Nanobody substitutions against an HdeA/HdeB family protein

The target was an HdeA/HdeB family protein from Qipengyuania: MNKSSFSVAALAIASIATSPLAAKESENEKSMRQIAECGYVIYQVEREGIALEYGAETWDSIVSQVSQGTGLEARPYLEMAQAKYKRMERKMGADYTFERLKKRALECNAQL

The starting nanobody, numbered sequentially along its chain, was: EVQLVESGGGLVQAGGSLRLSCVASGITLGRFSNAWYRQPPGNERDWVATINKEGTNYADSVKGRFTVSRDNAKNTLYLQMNSLEPEDTATYYCWDHFEVIWGQGTLVTVSS

Backbone model:
Amino acid sequence: MNKSSFSVAALAIASIATSPLAAKESENEKSMRQIAECGYVIYQVEREGIALEYGAETWDSIVSQVSQGTGLEARPYLEMAQAKYKRMERKMGADYTFERLKKRALECNAQL
Amino acid sequence: EVQLVESGGGLVQAGGSLRLSCVASGITLGRFSNAWYRQPPGNERDWVATINKEGTNYADSVKGRFTVSRDNAKNTLYLQMNSLEPEDTATYYCWDHFEVIWGQGTLVTVSS
Repeated sequence: MNKSSFSVAALAIASIATSPLAAKESENEKSMRQIAECGYVIYQVEREGIALEYGAETWDSIVSQVSQGTGLEARPYLEMAQAKYKRMERKMGADYTFERLKKRALECNAQL
Repeated sequence: EVQLVESGGGLVQAGGSLRLSCVASGITLGRFSNAWYRQPPGNERDWVATINKEGTNYADSVKGRFTVSRDNAKNTLYLQMNSLEPEDTATYYCWDHFEVIWGQGTLVTVSS
């Protein structure tokens, strides 16, 4: 079990475990990450002039409420979302990335 | 181009006051949550204060001593810092919730 391993072998192995993405992400961390991404993509689409049923101001409130309710700062998750889409843009180009942003924005709003 | 430019930092004696400014260009502050963060030497960035349409919130360590505000006519976010302590020594950064950008920061040094 993770707890007993950590208490006994505090130093030996942990640094070389290529602890993959999302290892031990809590339900709250997953929620914060998903909600922050939604706010980010909604804003990216809105700033390009596309009207959405629920816009960036609505999502700012949602992100803030989830941050408050979970006790997690939204900032690192917003940075993760930005990094994700900037990497996509470098690899796939701006037009492809914007279509992905739009698709994600619609999925986000469908949850409301 | 979106930019956030912090200023107003400097060397101040404990018990003193400073007012930091963050001037935004390329975006309008006040649509979304805006915040101040600080990074003490050798440490991670810590949340300091947030202002949004619901009001203001502060980290426990600065509550009662720091005040965040905005001036829409100048597109500027402010942090009034009173009763400064050596533990307030840090580089201070402003933040807009969805632009996900940092300025260069402004260094505050509080001496005993």

All structures and effects on binding were computed with a model rather than measured.

The first step made K53S in the binder's CDR2, and the variant was predicted to bind about as before. The lysine had only grazed target E57 and the serine found no steady partner, so little changed at the interface. The starting design was kept.

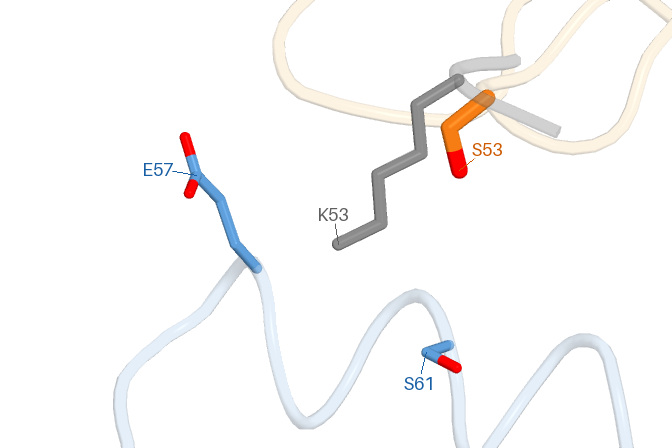
K53S beside target E57 and S61, with the old side chain gray, the new one orange and target residues blue. In every panel, a dashed line is a polar contact in that particular model; the text follows the consensus of the predictions, so the two can differ.

F98Y, in CDR3, looked like a far better binder in the prediction. The phenylalanine had rested against target G39, Y43, A56, W59, D60 and L78. Tyrosine gave up A56 and W59 but hydrogen-bonded to D60 and made a backbone hydrogen bond with target Q44. Its hydroxyl probably suited a largely nonpolar site with an acid at the edge. Elsewhere, binder H97 released D60, while binder Y37 and E54 gained hydrogen bonds to target E73 and S61. F98Y was carried forward.

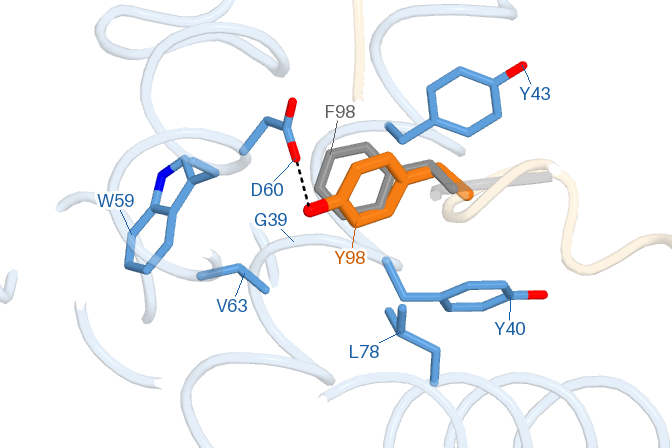
F98Y among target G39, Y43, W59, D60 and L78.

Incorporating E99Y next door was predicted to reduce affinity sharply. The glutamate had formed a salt bridge with target R47, besides lying against target Y43 and hydrogen-bonding to it. The variant could not be placed reliably, so its contacts were unknown, but losing the charge that paired with R47 was a plausible cause. E99 stayed.

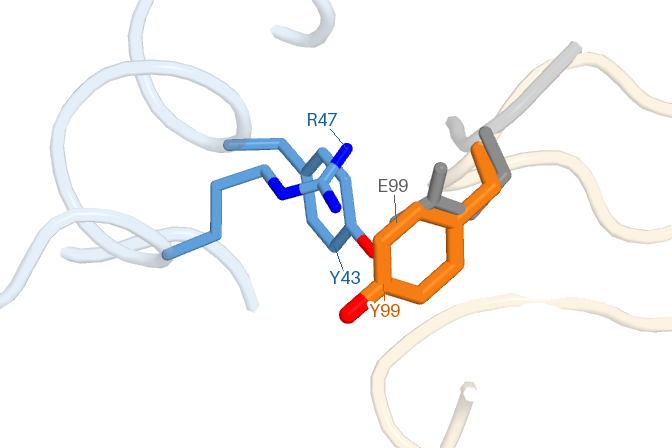
E99Y laid onto the earlier design's pose, beside target Y43 and R47.

Judged against the best design so far, K53D conferred greatly diminished predicted binding. In this background, K53 lay against target E57 and formed a salt bridge with it. Aspartate made no lasting contact, and binder E54 and V100 lost their packing against target S61 and L78. An acid near E57 may have been repelled, and the substitution was dropped.

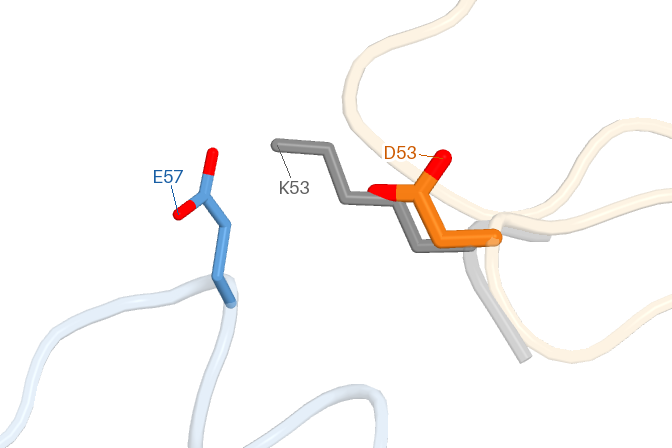
K53D beside target E57.

The predicted affinity with Y98P trailed that of the best design so far by a wide margin, and no trustworthy pose emerged. Proline has neither an aromatic ring nor a hydroxyl, and it constrains the backbone, so it probably could not replace the tyrosine's fit between target Y43, D60 and L78. Y98 was kept.

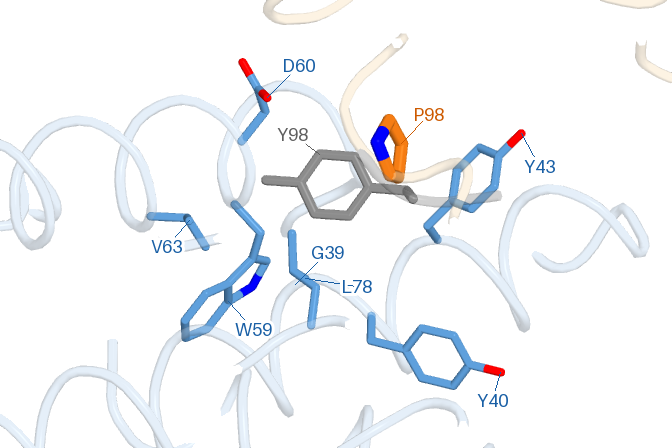
Y98P among target G39, Y43, D60 and L78.

With N52I in CDR2, the binder was predicted to hold the target more loosely. The asparagine had hydrogen-bonded to target S64, which isoleucine, lacking a polar group, only brushed. Binder E54 also left target S61, and binder R31 lost a salt bridge to target E57. This surface seemed to favor a polar partner, and N52 stayed.

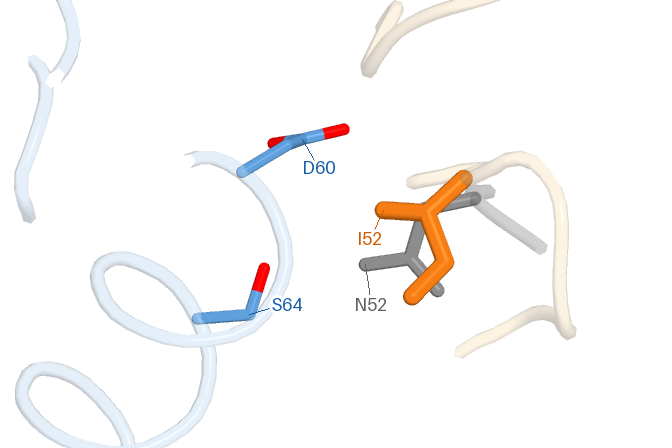
N52I beside target D60 and S64.

S33Y, in CDR1, looked like a worse binder in the model. The serine had hydrogen-bonded to target D60 through both side chain and backbone. The much longer tyrosine instead reached target S64, packing and hydrogen-bonding there, while binder N52 lost S64 and binder E54 lost target S61. The new contact apparently did not repay those losses, and the substitution was set aside.

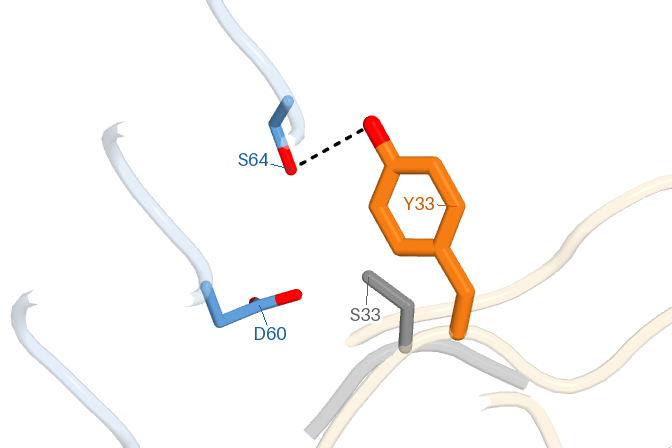
S33Y beside target D60 and S64.

The next step returned to K53S, now alongside Y98, and it was predicted to boost affinity greatly. The contacts did not explain this, since the salt bridge to target E57 disappeared and serine made no steady contact in its place. The bridge was evidently dispensable, which suggested that K53D had suffered from its added charge. K53S was carried forward, showing that a substitution with no effect in one background can matter in another.

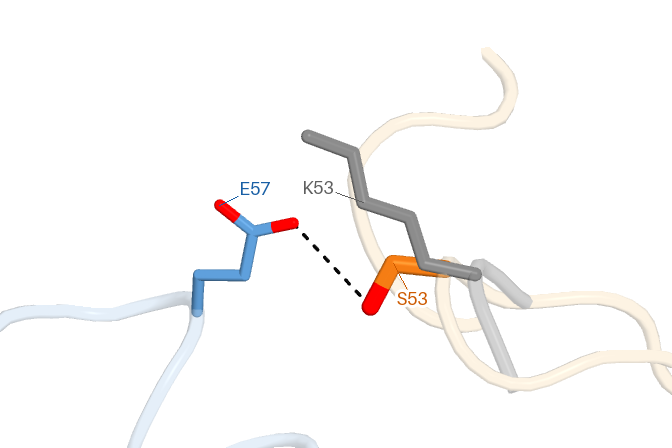
K53S in the Y98 background, beside target E57.

Against this new best design, S33D conferred much weaker predicted binding. It replaced the serine's hydrogen bonds to target D60 with a negative charge close to that same acid, which was probably repulsive. Binder Y37, N52 and E54 also lost their hydrogen bonds to target E73, S64 and S61. S33 was retained.

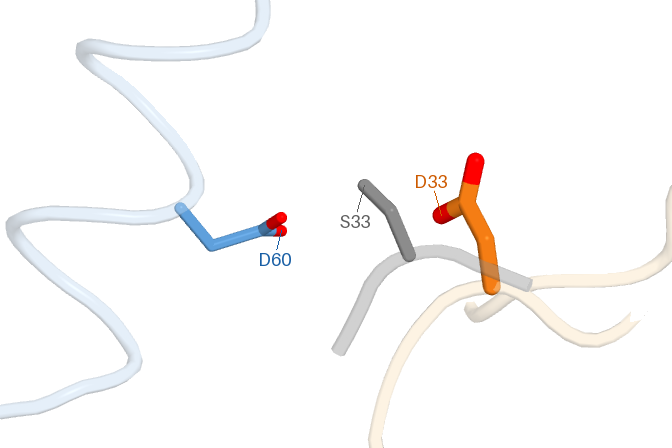
S33D beside target D60.

The computed affinity with Y98M fell far below that of the best design so far. Methionine still touched target G39, Y43 and D60, but lost L78 and the hydrogen bonds to D60 and Q44. Binder H97 regained D60, and binder S33 replaced N52 as the partner of target S64. A flexible, nonpolar chain seemed a poor stand-in for a rigid ring with a polar tip, so Y98 stayed.

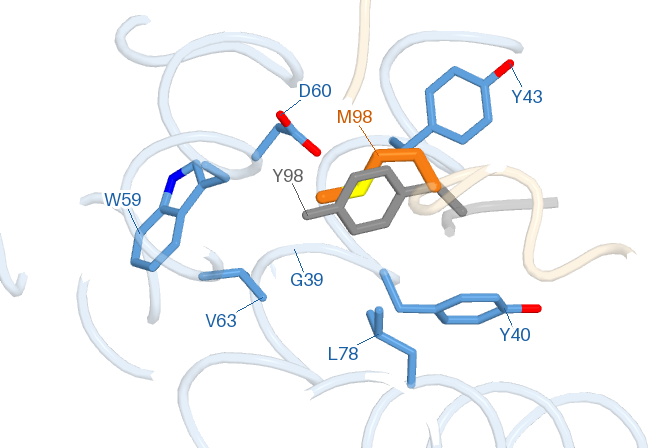
Y98M among target G39, Y43, D60 and L78.

Once F32T was introduced in CDR1, the binder was predicted to bind more tightly. Phenylalanine had spread across target Y43, A56, E57 and D60, whereas threonine kept only A56 and D60, and binder Y37 lost a hydrogen bond to target R75. Lost contacts could not themselves explain a gain, but a compact, partly polar side chain may have sat more comfortably beside these acids. F32T was carried forward.

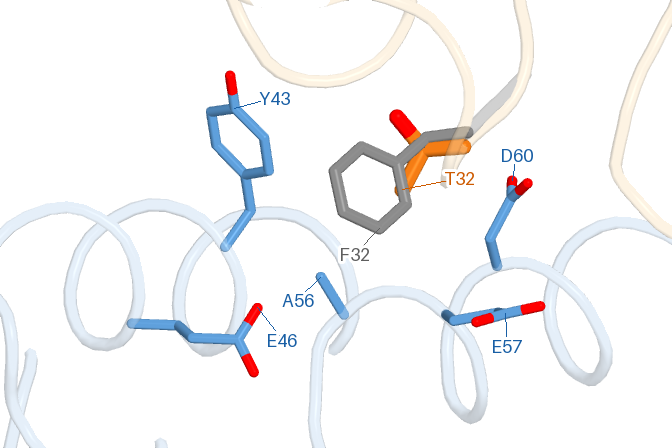
F32T among target Y43, A56, E57 and D60.

Y98W looked like a far worse binder in the prediction. Tryptophan still hydrogen-bonded to target D60 and extended its packing to target Y40 and V63, but lost the backbone bond with Q44. Binder T32 came away from target A56 and D60, and binder S33 lost its backbone bond to D60, although binder S53 gained a bond there. The larger ring may have displaced CDR1, and it was not adopted.

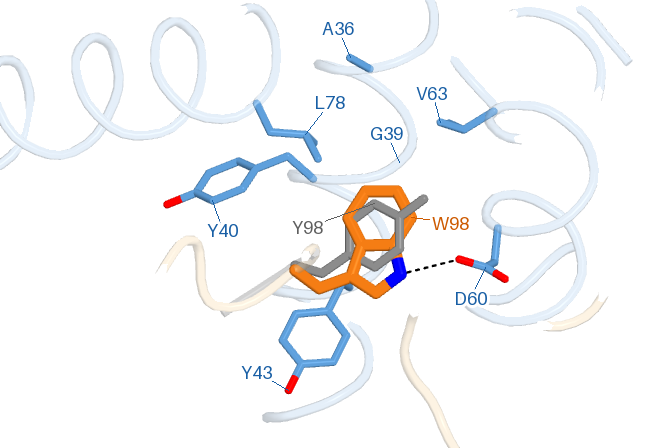
Y98W among target G39, Y40, Y43, D60, V63 and L78.

Incorporating T32S was predicted to reduce affinity. Without threonine's methyl group, the residue left target A56 and D60 and merely skimmed target Y43, while binder S33 lost its backbone hydrogen bond to D60. Position 32 therefore seemed to need some bulk, though less than phenylalanine supplied. T32 stayed.

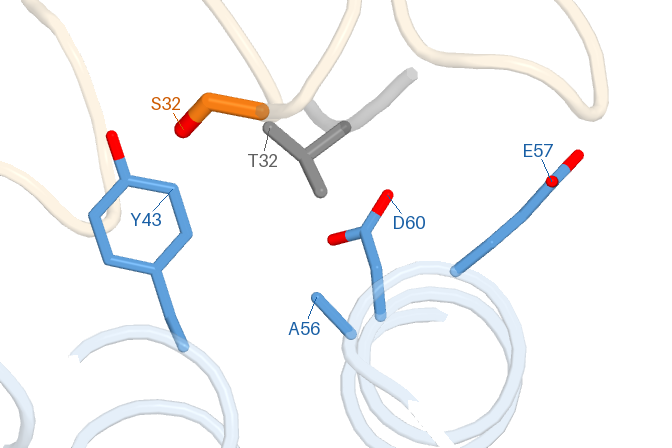
T32S among target Y43, A56, E57 and D60.

Judged against the best design so far, the reversion Y98F conferred greatly diminished predicted binding. The ring kept its packing and the backbone bond with target Q44, and added target W59 and V63, but could not hydrogen-bond to D60. Binder H97 took up D60 again, while binder N52 lost target S64. Because only the hydroxyl had been removed, this step pointed most directly to its value. Y98 was retained.

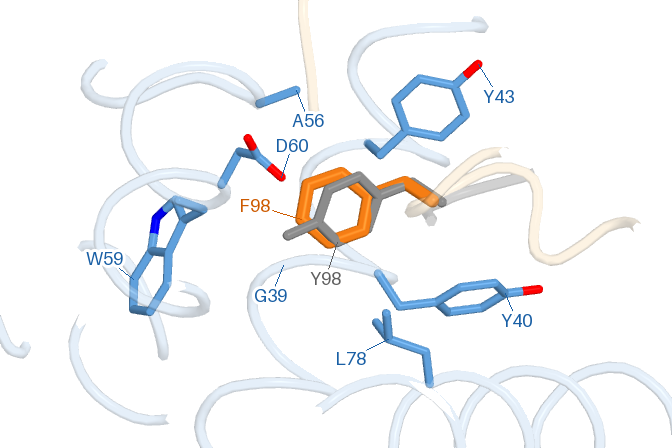
Y98F among target G39, Y43, W59, D60 and L78.

The predicted affinity with Y98I lagged far behind that of the best design so far. The model gave no dependable pose from which to read contacts. A short, branched, nonpolar side chain presumably could neither fill the tyrosine's space nor bond to target D60, and the substitution was dropped.

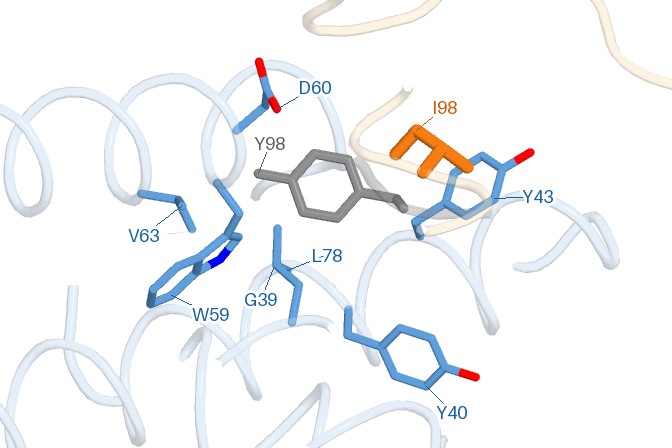
Y98I among target G39, Y43, D60 and L78.

With N57Q in CDR2, the binder was expected to bind much as before. Asparagine had scarcely reached target Q68, and the longer glutamine settled against it. That extra contact seemed to contribute little, and N57 stayed.

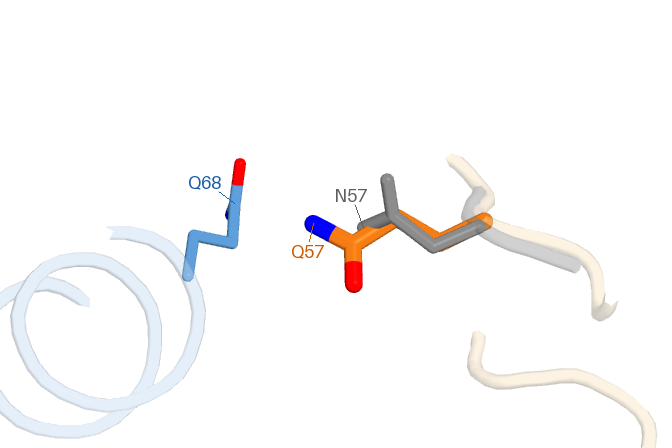
N57Q beside target Q68.

R31H, in CDR1, looked like neither a better nor a worse binder in the model. Arginine's salt bridge to target E46 gave way to histidine's faint contact with target E57 and D60. The bridge may have been worth little, as is common for charge pairs exposed to water. R31 was kept.

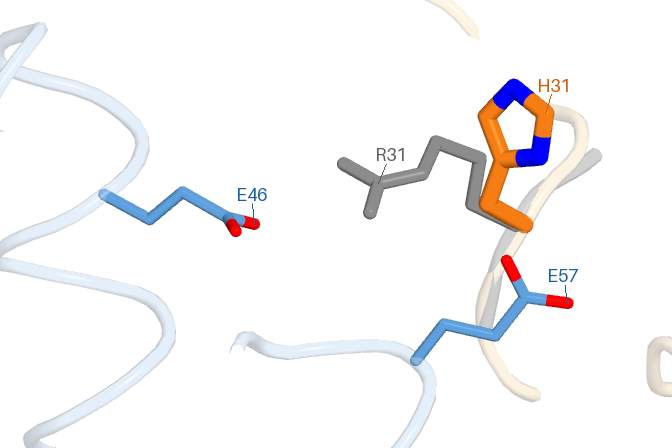
R31H beside target E46 and E57.

The best design overall combined F32T, K53S and F98Y. It was predicted to bind far better than the start, with a confidently modelled interface in which binder S53 now lay against target E57 and hydrogen-bonded to it. Its sequence was: EVQLVESGGGLVQAGGSLRLSCVASGITLGRTSNAWYRQPPGNERDWVATINSEGTNYADSVKGRFTVSRDNAKNTLYLQMNSLEPEDTATYYCWDHYEVIWGQGTLVTVSS

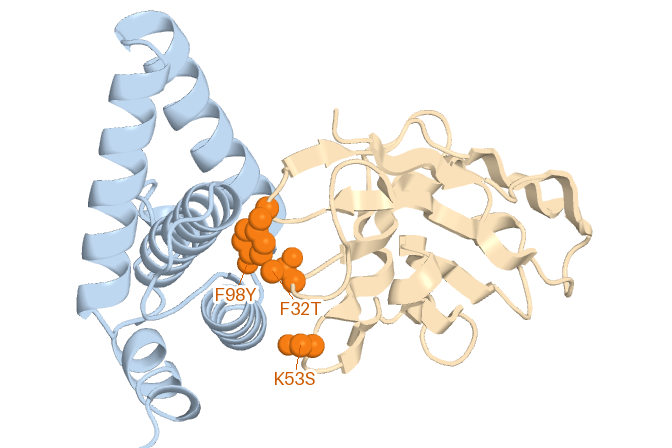
The whole final complex, with the target pale blue, the binder pale orange and side chains that differ from the start as orange spheres.

For this helical target surface, the predictions favored above all a tyrosine at binder position 98, with its ring against target G39, Y43 and L78 and a hydrogen bond to D60. Phenylalanine, methionine, isoleucine and proline all fared far worse, as did tryptophan despite bonding to D60, so size and polarity both appeared to matter. Beside it, glutamate at binder position 99 was favored for pairing with target R47 and Y43. Binder Y37, W95, V100 and W102 covered the patch around target R75, L78, E79 and Q82, but were never varied.

Around target E57, D60 and S64, the predictions favored compact, uncharged polar side chains on the binder: threonine at 32, serine at 33, asparagine at 52 and, once Y98 was present, serine at 53. They disfavored aspartate at 33 or 53, aromatic bulk at 32 or 33, trimming 32 to serine, and a nonpolar isoleucine at 52. Binder positions 31 and 57 tolerated the substitutions tried. Throughout, keeping the hydrogen bonds around target D60 and S64 appeared to matter more than adding packing.